# Designing a minibinder for a Nocardia inhibitor I9 domain protein

An arginine sits on a strand of this target, sharing the binding site with a tyrosine, several hydrophobic side chains and polar loops. The target is an inhibitor I9 domain-containing protein from Nocardia, possibly just one domain of it.

Target sequence: MQNDSTVFRVRFIPLIDKPSGEDESEFTSRLKSVGAMVIYGEYPDAVTIGATTQAADHIAELPFVRTVDVVIED

Starting minibinder, 87 residues: SLEENIIAIQYLIIELRELLEELENSPDADFGEIIITIESIIKFAENFLKEVEDGDEEDEEYVEQVAEFIIDILEKIRNYVAKKLQQ

Predicted starting complex, target first:
């Protein structure tokens, strides 16, 4: 079956003080859980991922994620 | 097969590097972020090819899944960039 993945950019809610290790761990766990892969970047900077739209929707549910935007549209 | 997927990835990287050159020669500032994205995806694909060549990953099913994922992404990027350059 063909993979239906595309490229998304994940942006996080701006931090006033310091990156949260707990949020970073939760983000990493969510990526693994939904089968998304990091292409470029690291929390708390913008992260570019490869994912299905369904996986991207699950990543957007995280309370510390500000936006998940498609980079490449069909 | 994995071998066919590796060849497809190599071809797509070559094609994307040619398209990247055309994008870099464009005076349009709107291409700056997509250029960086394409370079990052190419590096991601090249690192995958190196890991396969080195025999670092033993899970053949996982390796084939990643190869198919990379092909899907590279094809989408190629089609997107080719379309943008047509305009």
């Amino acid at each position: 079956m063909q993979n239906d993945s595309t490229v998304f950019r994940v942006r996080f809610i701006p931090l006033i003080d310091k990156p949260s290790g707990e949020d970073e761990s939760e983000f990493t766990s969510r990526l693994k859980s939904v089968g998304a892969m990091v292409i470029y970047g690291e929390y708390p900077d913008a992260v570019t991922i490869g994912a299905t739209t369904q996986a991207a929707d699950h990543i957007a549910e995280l309370p510390f994620v500000r936006t998940v935007d498609v980079v490449i549209e069909d | 097969s994995l071998e066919e997927n590796i060849i497809a990835i190599q071809y797509l990287i070559i094609e994307l590097r040619e398209l990247l050159e055309e994008l870099e020669n464009s005076p349009d500032a709107d291409f700056g972020e997509i250029i960086i994205t394409i370079e990052s995806i190419i590096k991601f694909a090249e690192n995958f090819l190196k890991e396969v060549e080195d025999g670092d990953e033993e899970d053949e099913e996982y390796v084939e899944q990643v190869a198919e994922f990379i092909i899907d992404i590279l094809e989408k990027i190629r089609n997107y960039v080719a379309k943008k350059l047509q305009q």

The binder met the target with its second helix (positions 33 to 44) and its third (66 to 80). A script chose the mutations, and each variant was compared with the working design, the best up to that point. All structures and outcomes here are model predictions, untested by experiment.

## 1. E68S

Introducing E68S gave no real shift in predicted binding. Neither glutamate nor serine at this helix 3 position made lasting contact with the target, so E68 stayed.

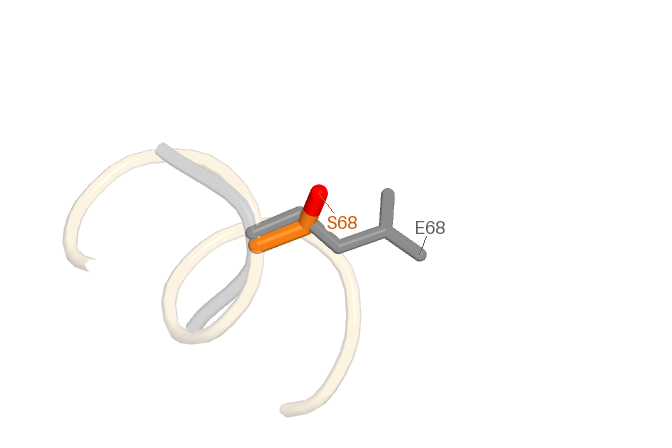
E68S, with the old side chain gray and the new one orange; target residues, blue in these close-ups, are too distant to appear. Only one of the repeated predictions is pictured each time, with dashes for its possible hydrogen bonds; the text counts only contacts that most of the models share.

## 2. S40T/I41N/F69Y

Predicted affinity for S40T/I41N/F69Y fell sharply, and the binder could not be placed reliably. Binder S40 had rested against target Y40, I41 against target I39, and F69 against target S5, M37 and G50. Adding polar groups to hydrophobic contacts may have been costly, but no single mutation could be blamed. None was kept.

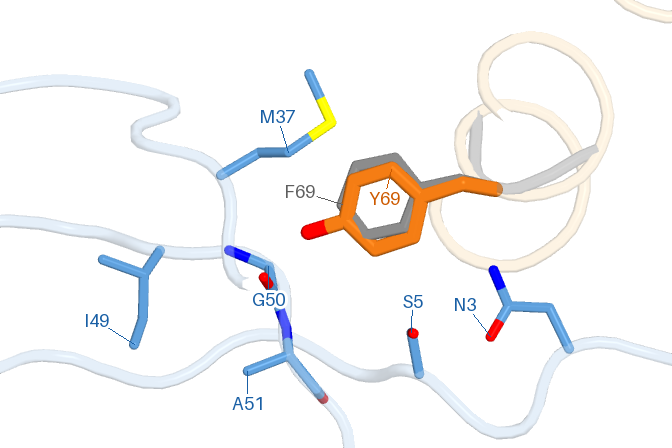
F69Y, with the variant laid onto the earlier pose, near target S5, M37 and G50.

## 3. T37A/F69Y

If T37A/F69Y were made, binding would probably be badly compromised. Again the binder's position was uncertain, and the variant was dropped. Alanine could not supply the hydrogen bond from binder T37 to target R9. F69Y, shared with the previous variant, was also suspect, though never tried alone.

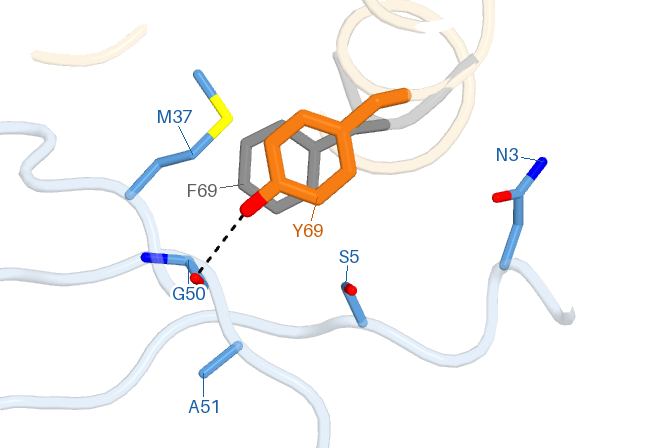
F69Y near target S5, M37, G50 and A51.

## 4. T37H/Y80N

Of the working design and T37H/Y80N, neither was the better predicted binder. On helix 2, H37 traded threonine's hydrogen bond to target R9 for one to target Y40, and leaned on target R9 and V71. On helix 3, N80 retained the contact with target I72 and bonded to the backbone of target E73. Both could still hydrogen-bond, perhaps explaining the tie. Neither was adopted.

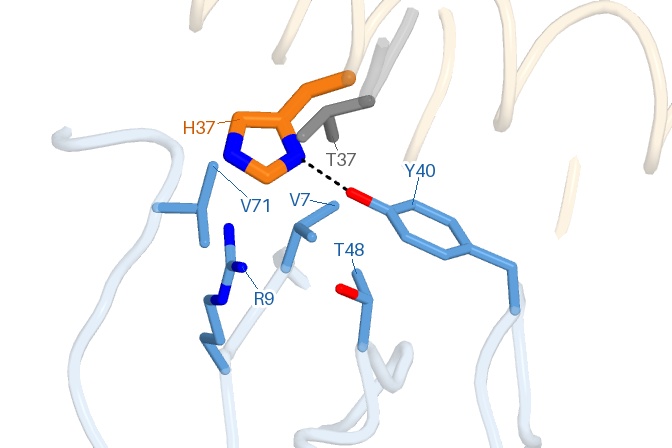
T37H among target R9, Y40 and V71.

## 5. S40G

Introducing S40G improved predicted binding. The serine on helix 2 had pressed against target Y40, whereas glycine only grazed target I39 and Y40. Glycine usually destabilizes helices, but here it may have made room for the target's ring. Consistent with that, binder T37 now hydrogen-bonded to target Y40 as well as R9. S40G entered the working design.

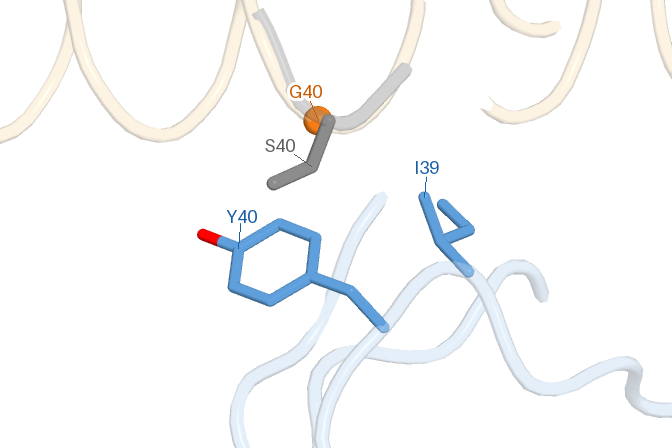
S40G facing target I39 and Y40.

## 6. I36R/T37I

Predicted affinity for I36R/T37I went down. Binder R36 lay more fully against target Y40 than isoleucine had, but I37 lost the hydrogen bonds to target R9 and Y40, keeping only the contact with target V71. Binder F44 and Y80 also lost touch with target I39 and E73, respectively. The missing hydroxyl was a plausible cause, and the pair was set aside.

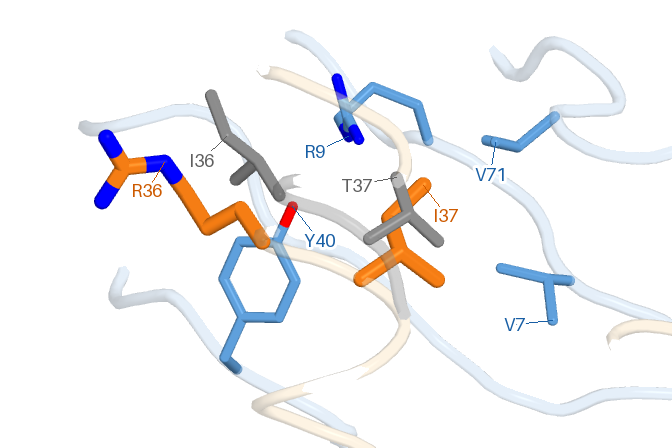
I36R and T37I near target R9, Y40 and V71.

## 7. E33D/I73T

With E33D/I73T, binding would probably be little changed. Binder D33 preserved the salt bridge to target R9. On helix 3, T73 gave up most of isoleucine's packing along target S5, T6 and V7, and binder K76 also slipped off S5 and T6. New contacts from binder Q65 and F69 to target M1 may have compensated. The working design stood.

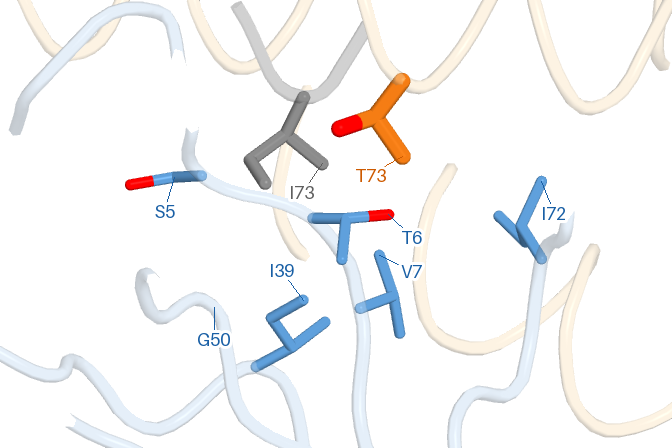
I73T near target S5, T6, V7 and I72.

## 8. T37I

Between the working design and T37I, the predictions preferred the working design. Isoleucine branches like threonine but has no hydroxyl, so it touched target Y40 and V71 while forming no hydrogen bond to Y40 or R9. Binder E33 gained a salt bridge to target R11, while binder K76 and Y80 lost contacts. Made alone, the mutation suggested that position 37 needed a polar group.

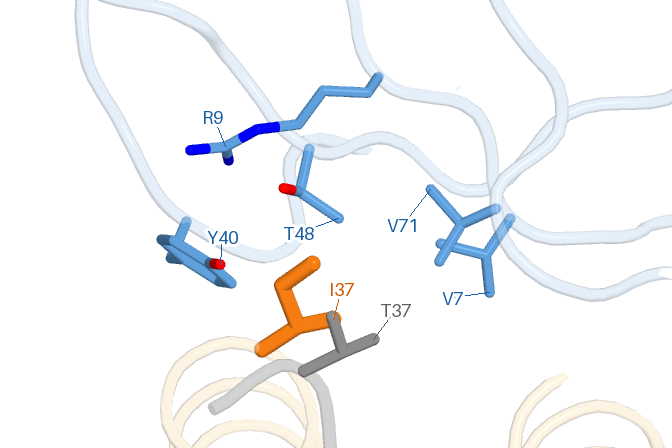
T37I among target R9, Y40 and V71.

## 9. E33Y/F44I

Introducing E33Y/F44I left predicted binding about level. Binder Y33 replaced the salt bridge with hydrogen bonds to target R9 and T48, and lay against target R9 and V71. Binder I44 covered target M37 and I39 as phenylalanine had, while other hydrophobic contacts came and went. A negative charge at 33 thus seemed replaceable, but neither mutation was retained.

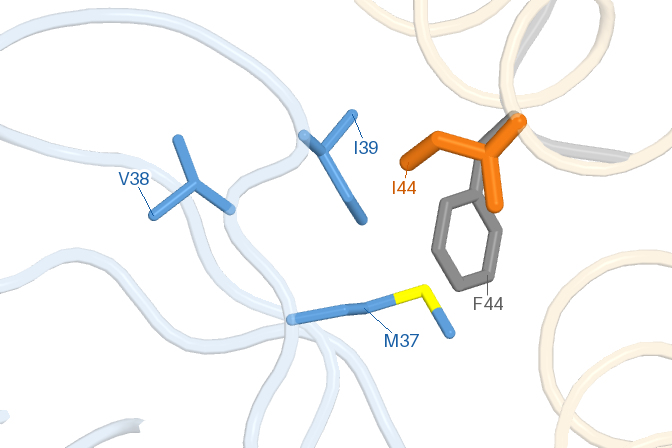
F44I near target M37, V38 and I39, with the old binder laid onto the new pose.

## 10. I36Y

Predicted affinity for I36Y stayed about the same. The tyrosine on helix 2 settled against target Y40, which isoleucine had only brushed. Extra contact here apparently added little, so I36 remained.

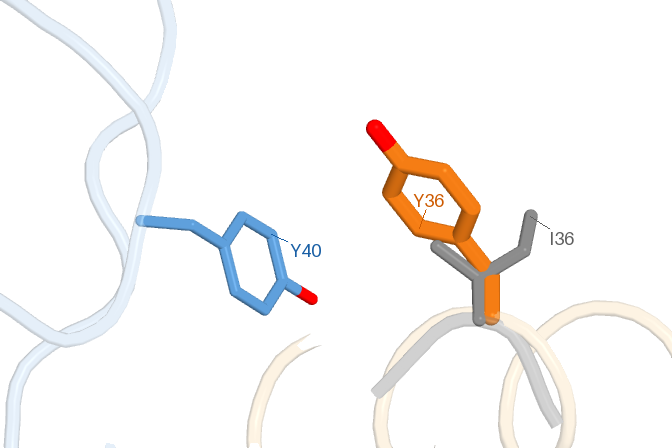
I36Y beside target Y40.

## 11. I34L/I36R/D72N

If I34L/I36R/D72N were made, binding would probably be improved. Position 34 stayed clear of the target, and R36 only skimmed target Y40. The visible change was on helix 3, where binder D72 had sat near target D4, a like charge. Neutral N72 removed that pairing, nestled against target N3 and hydrogen-bonded to the backbone of target N3 and S5. This made D72N the likeliest contributor, though it was not isolated. All three were carried forward.

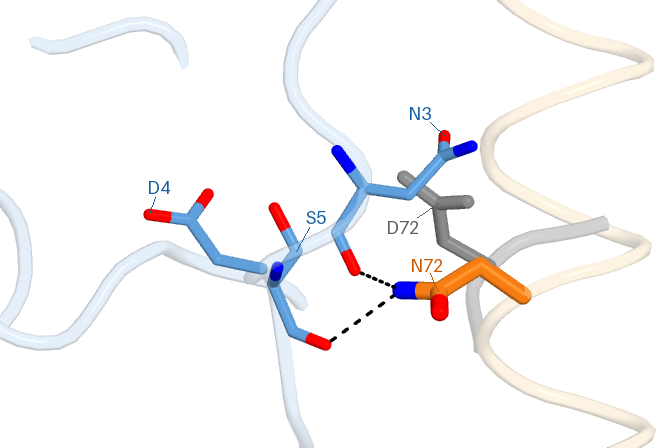
D72N next to target N3, D4 and S5.

## 12. K76A/I77N

Of the working design and K76A/I77N, the working design was by far the better predicted binder, and the variant had no dependable placement. Binder K76 had bonded to the backbone of target S5 and touched target T6 and I72, while binder I77 also met I72. Shortening one and making the other polar probably stripped away hydrophobic cover for target I72.

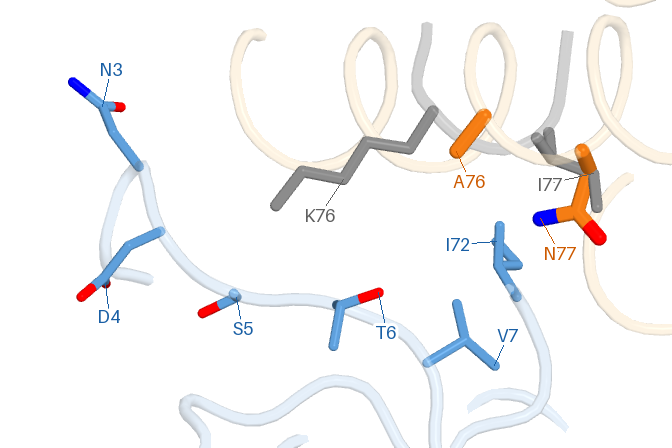
K76A and I77N near target S5, T6 and I72.

## 13. T37I/E51Q

Introducing T37I/E51Q brought a steep decline in predicted binding. Binder I37 again lacked the hydrogen bonds to target R9 and Y40 and touched only target V71. Position 51 on helix 2 stayed off the target with either residue, so the contacts did not explain why the drop was so large. Both mutations were discarded.

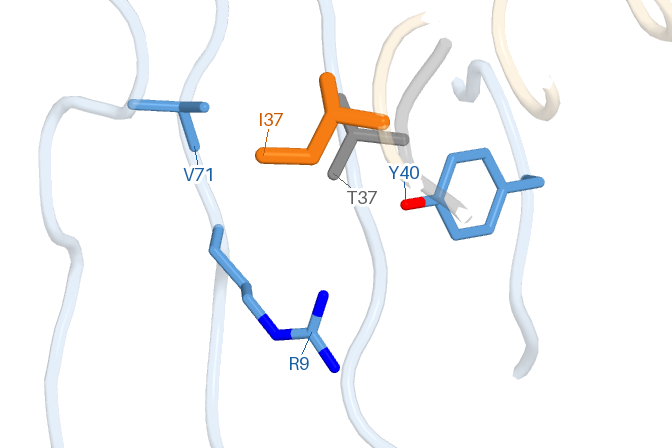
T37I near target R9, Y40 and V71.

## 14. E33Q/K76V

Predicted affinity for E33Q/K76V declined. Binder E33 had formed salt bridges with target R9 and R11, but neutral glutamine hardly reached R9. Binder V76 still met target I72, yet lost lysine's contact with target T6 and its bond to the S5 backbone. Either loss could have mattered, and E33 and K76 stayed.

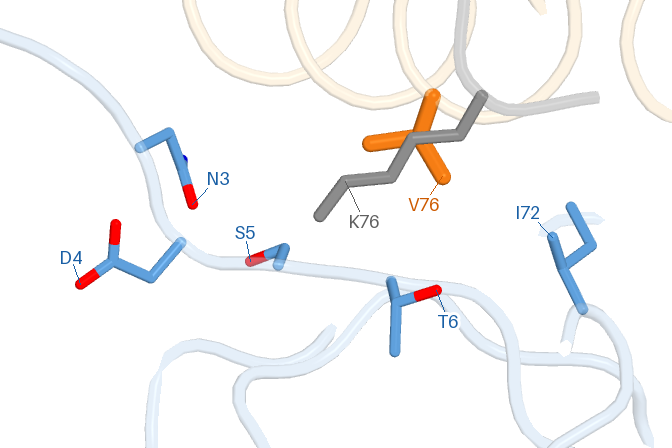
K76V near target S5, T6 and I72.

## 15. F69I

With F69I, binding would probably be compromised. The phenylalanine on helix 3 had spanned target S5, M37 and G50, whereas isoleucine reached only M37. Binder I73 also lost contact with target V7. A flat ring likely suited the surface left open by the target's glycine better than a shorter, branched chain. F69 was retained.

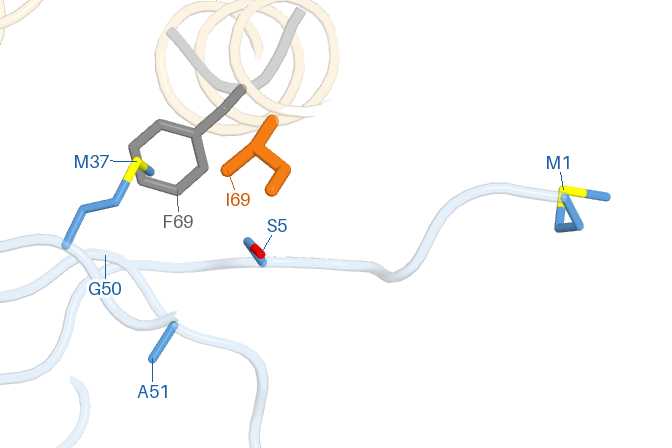
F69I near target S5, M37 and G50.

## 16. Q65L/E68K

Between the working design and Q65L/E68K, the predictions found little to choose. On helix 3, L65 made less contact with target M1 than glutamine had, and position 68 remained at the fringe of target N3 despite its reversed charge. Binder K76 lost its bond to the target S5 backbone without evident cost. Neither mutation was taken up.

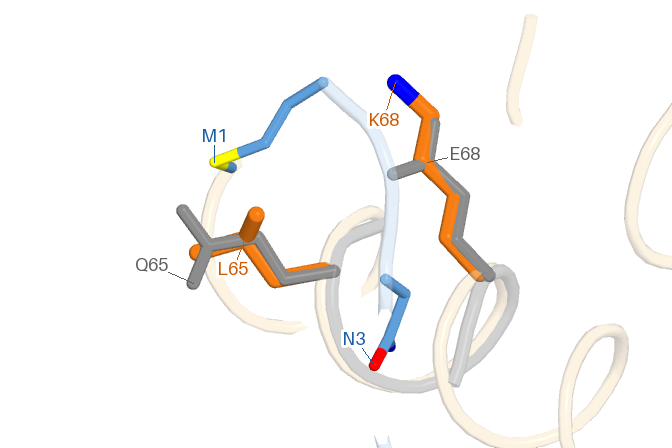
Q65L and E68K near target M1 and N3.

## 17. T37I

Introducing T37I alone into the current working design lowered predicted binding. The hydrogen bonds to target R9 and Y40 gave way to a contact with target V71, and binder E33 lost its salt bridge to R9. Threonine, which was kept, may have helped hold that arginine in place.

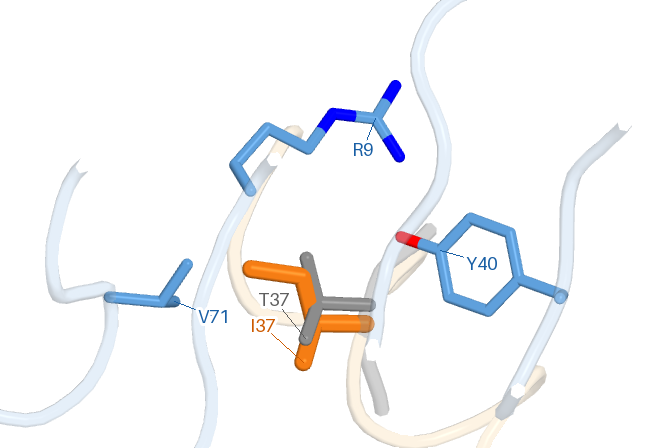
T37I beside target R9, Y40 and V71.

## 18. I77V/K83R

Predicted affinity for I77V/K83R went up. The smaller V77 still lay against target I72. Farther along helix 3, binder K83 had scarcely reached target D74, but arginine, with its broad guanidinium group, hydrogen-bonded to the backbone of target E73 and D74. Binder I41 also gained contact with target V7. The new bonds were an attractive explanation, though the two mutations were not separated. Both were adopted.

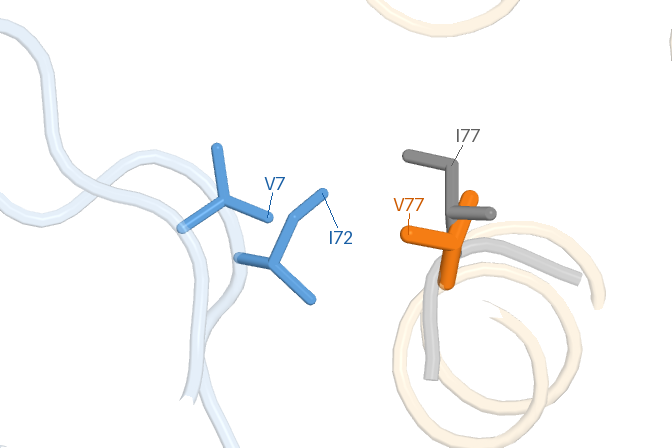
I77V near target V7 and I72.

## What this target wants from a binder

The best design carried I34L/I36R/S40G/D72N/I77V/K83R. Its predicted binding was far better than that of the start, and its interface was modelled with confidence.

Final sequence: SLEENIIAIQYLIIELRELLEELENSPDADFGELIRTIEGIIKFAENFLKEVEDGDEEDEEYVEQVAEFIINILEKVRNYVARKLQQ

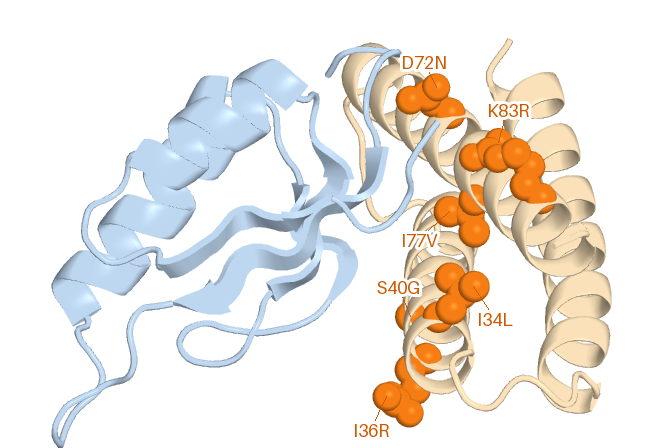
The final complex, with the target pale blue, the binder pale orange and side chains that differ from the start as orange spheres.

On helix 2, the predictions favored a hydrogen-bonding side chain at binder position 37, facing target R9 and Y40, and glycine over serine at 40. Position 33 appeared to need a group that engaged target R9, whether an acid or a tyrosine. Hydrophobic residues at 41 and 44 covered target V7, M37 and I39.

On helix 3, they favored phenylalanine at binder position 69, over target S5, M37 and G50, with V66 and I73 packing nearby and a hydrophobic residue at 77 against target I72. The target's loops offered backbone hydrogen bonds, taken up by binder N72 and K76 around target N3 and S5, and by binder R83 at target E73 and D74. Changes at binder positions 36, 65 and 68 seemed to matter little.

The clearest predicted liabilities were isoleucine at binder positions 37 and 69. Combined mutations also argued, less firmly, against tyrosine at 69, asparagine at 41 or 77, a short side chain at 76, and an acid at 72 beside target D4.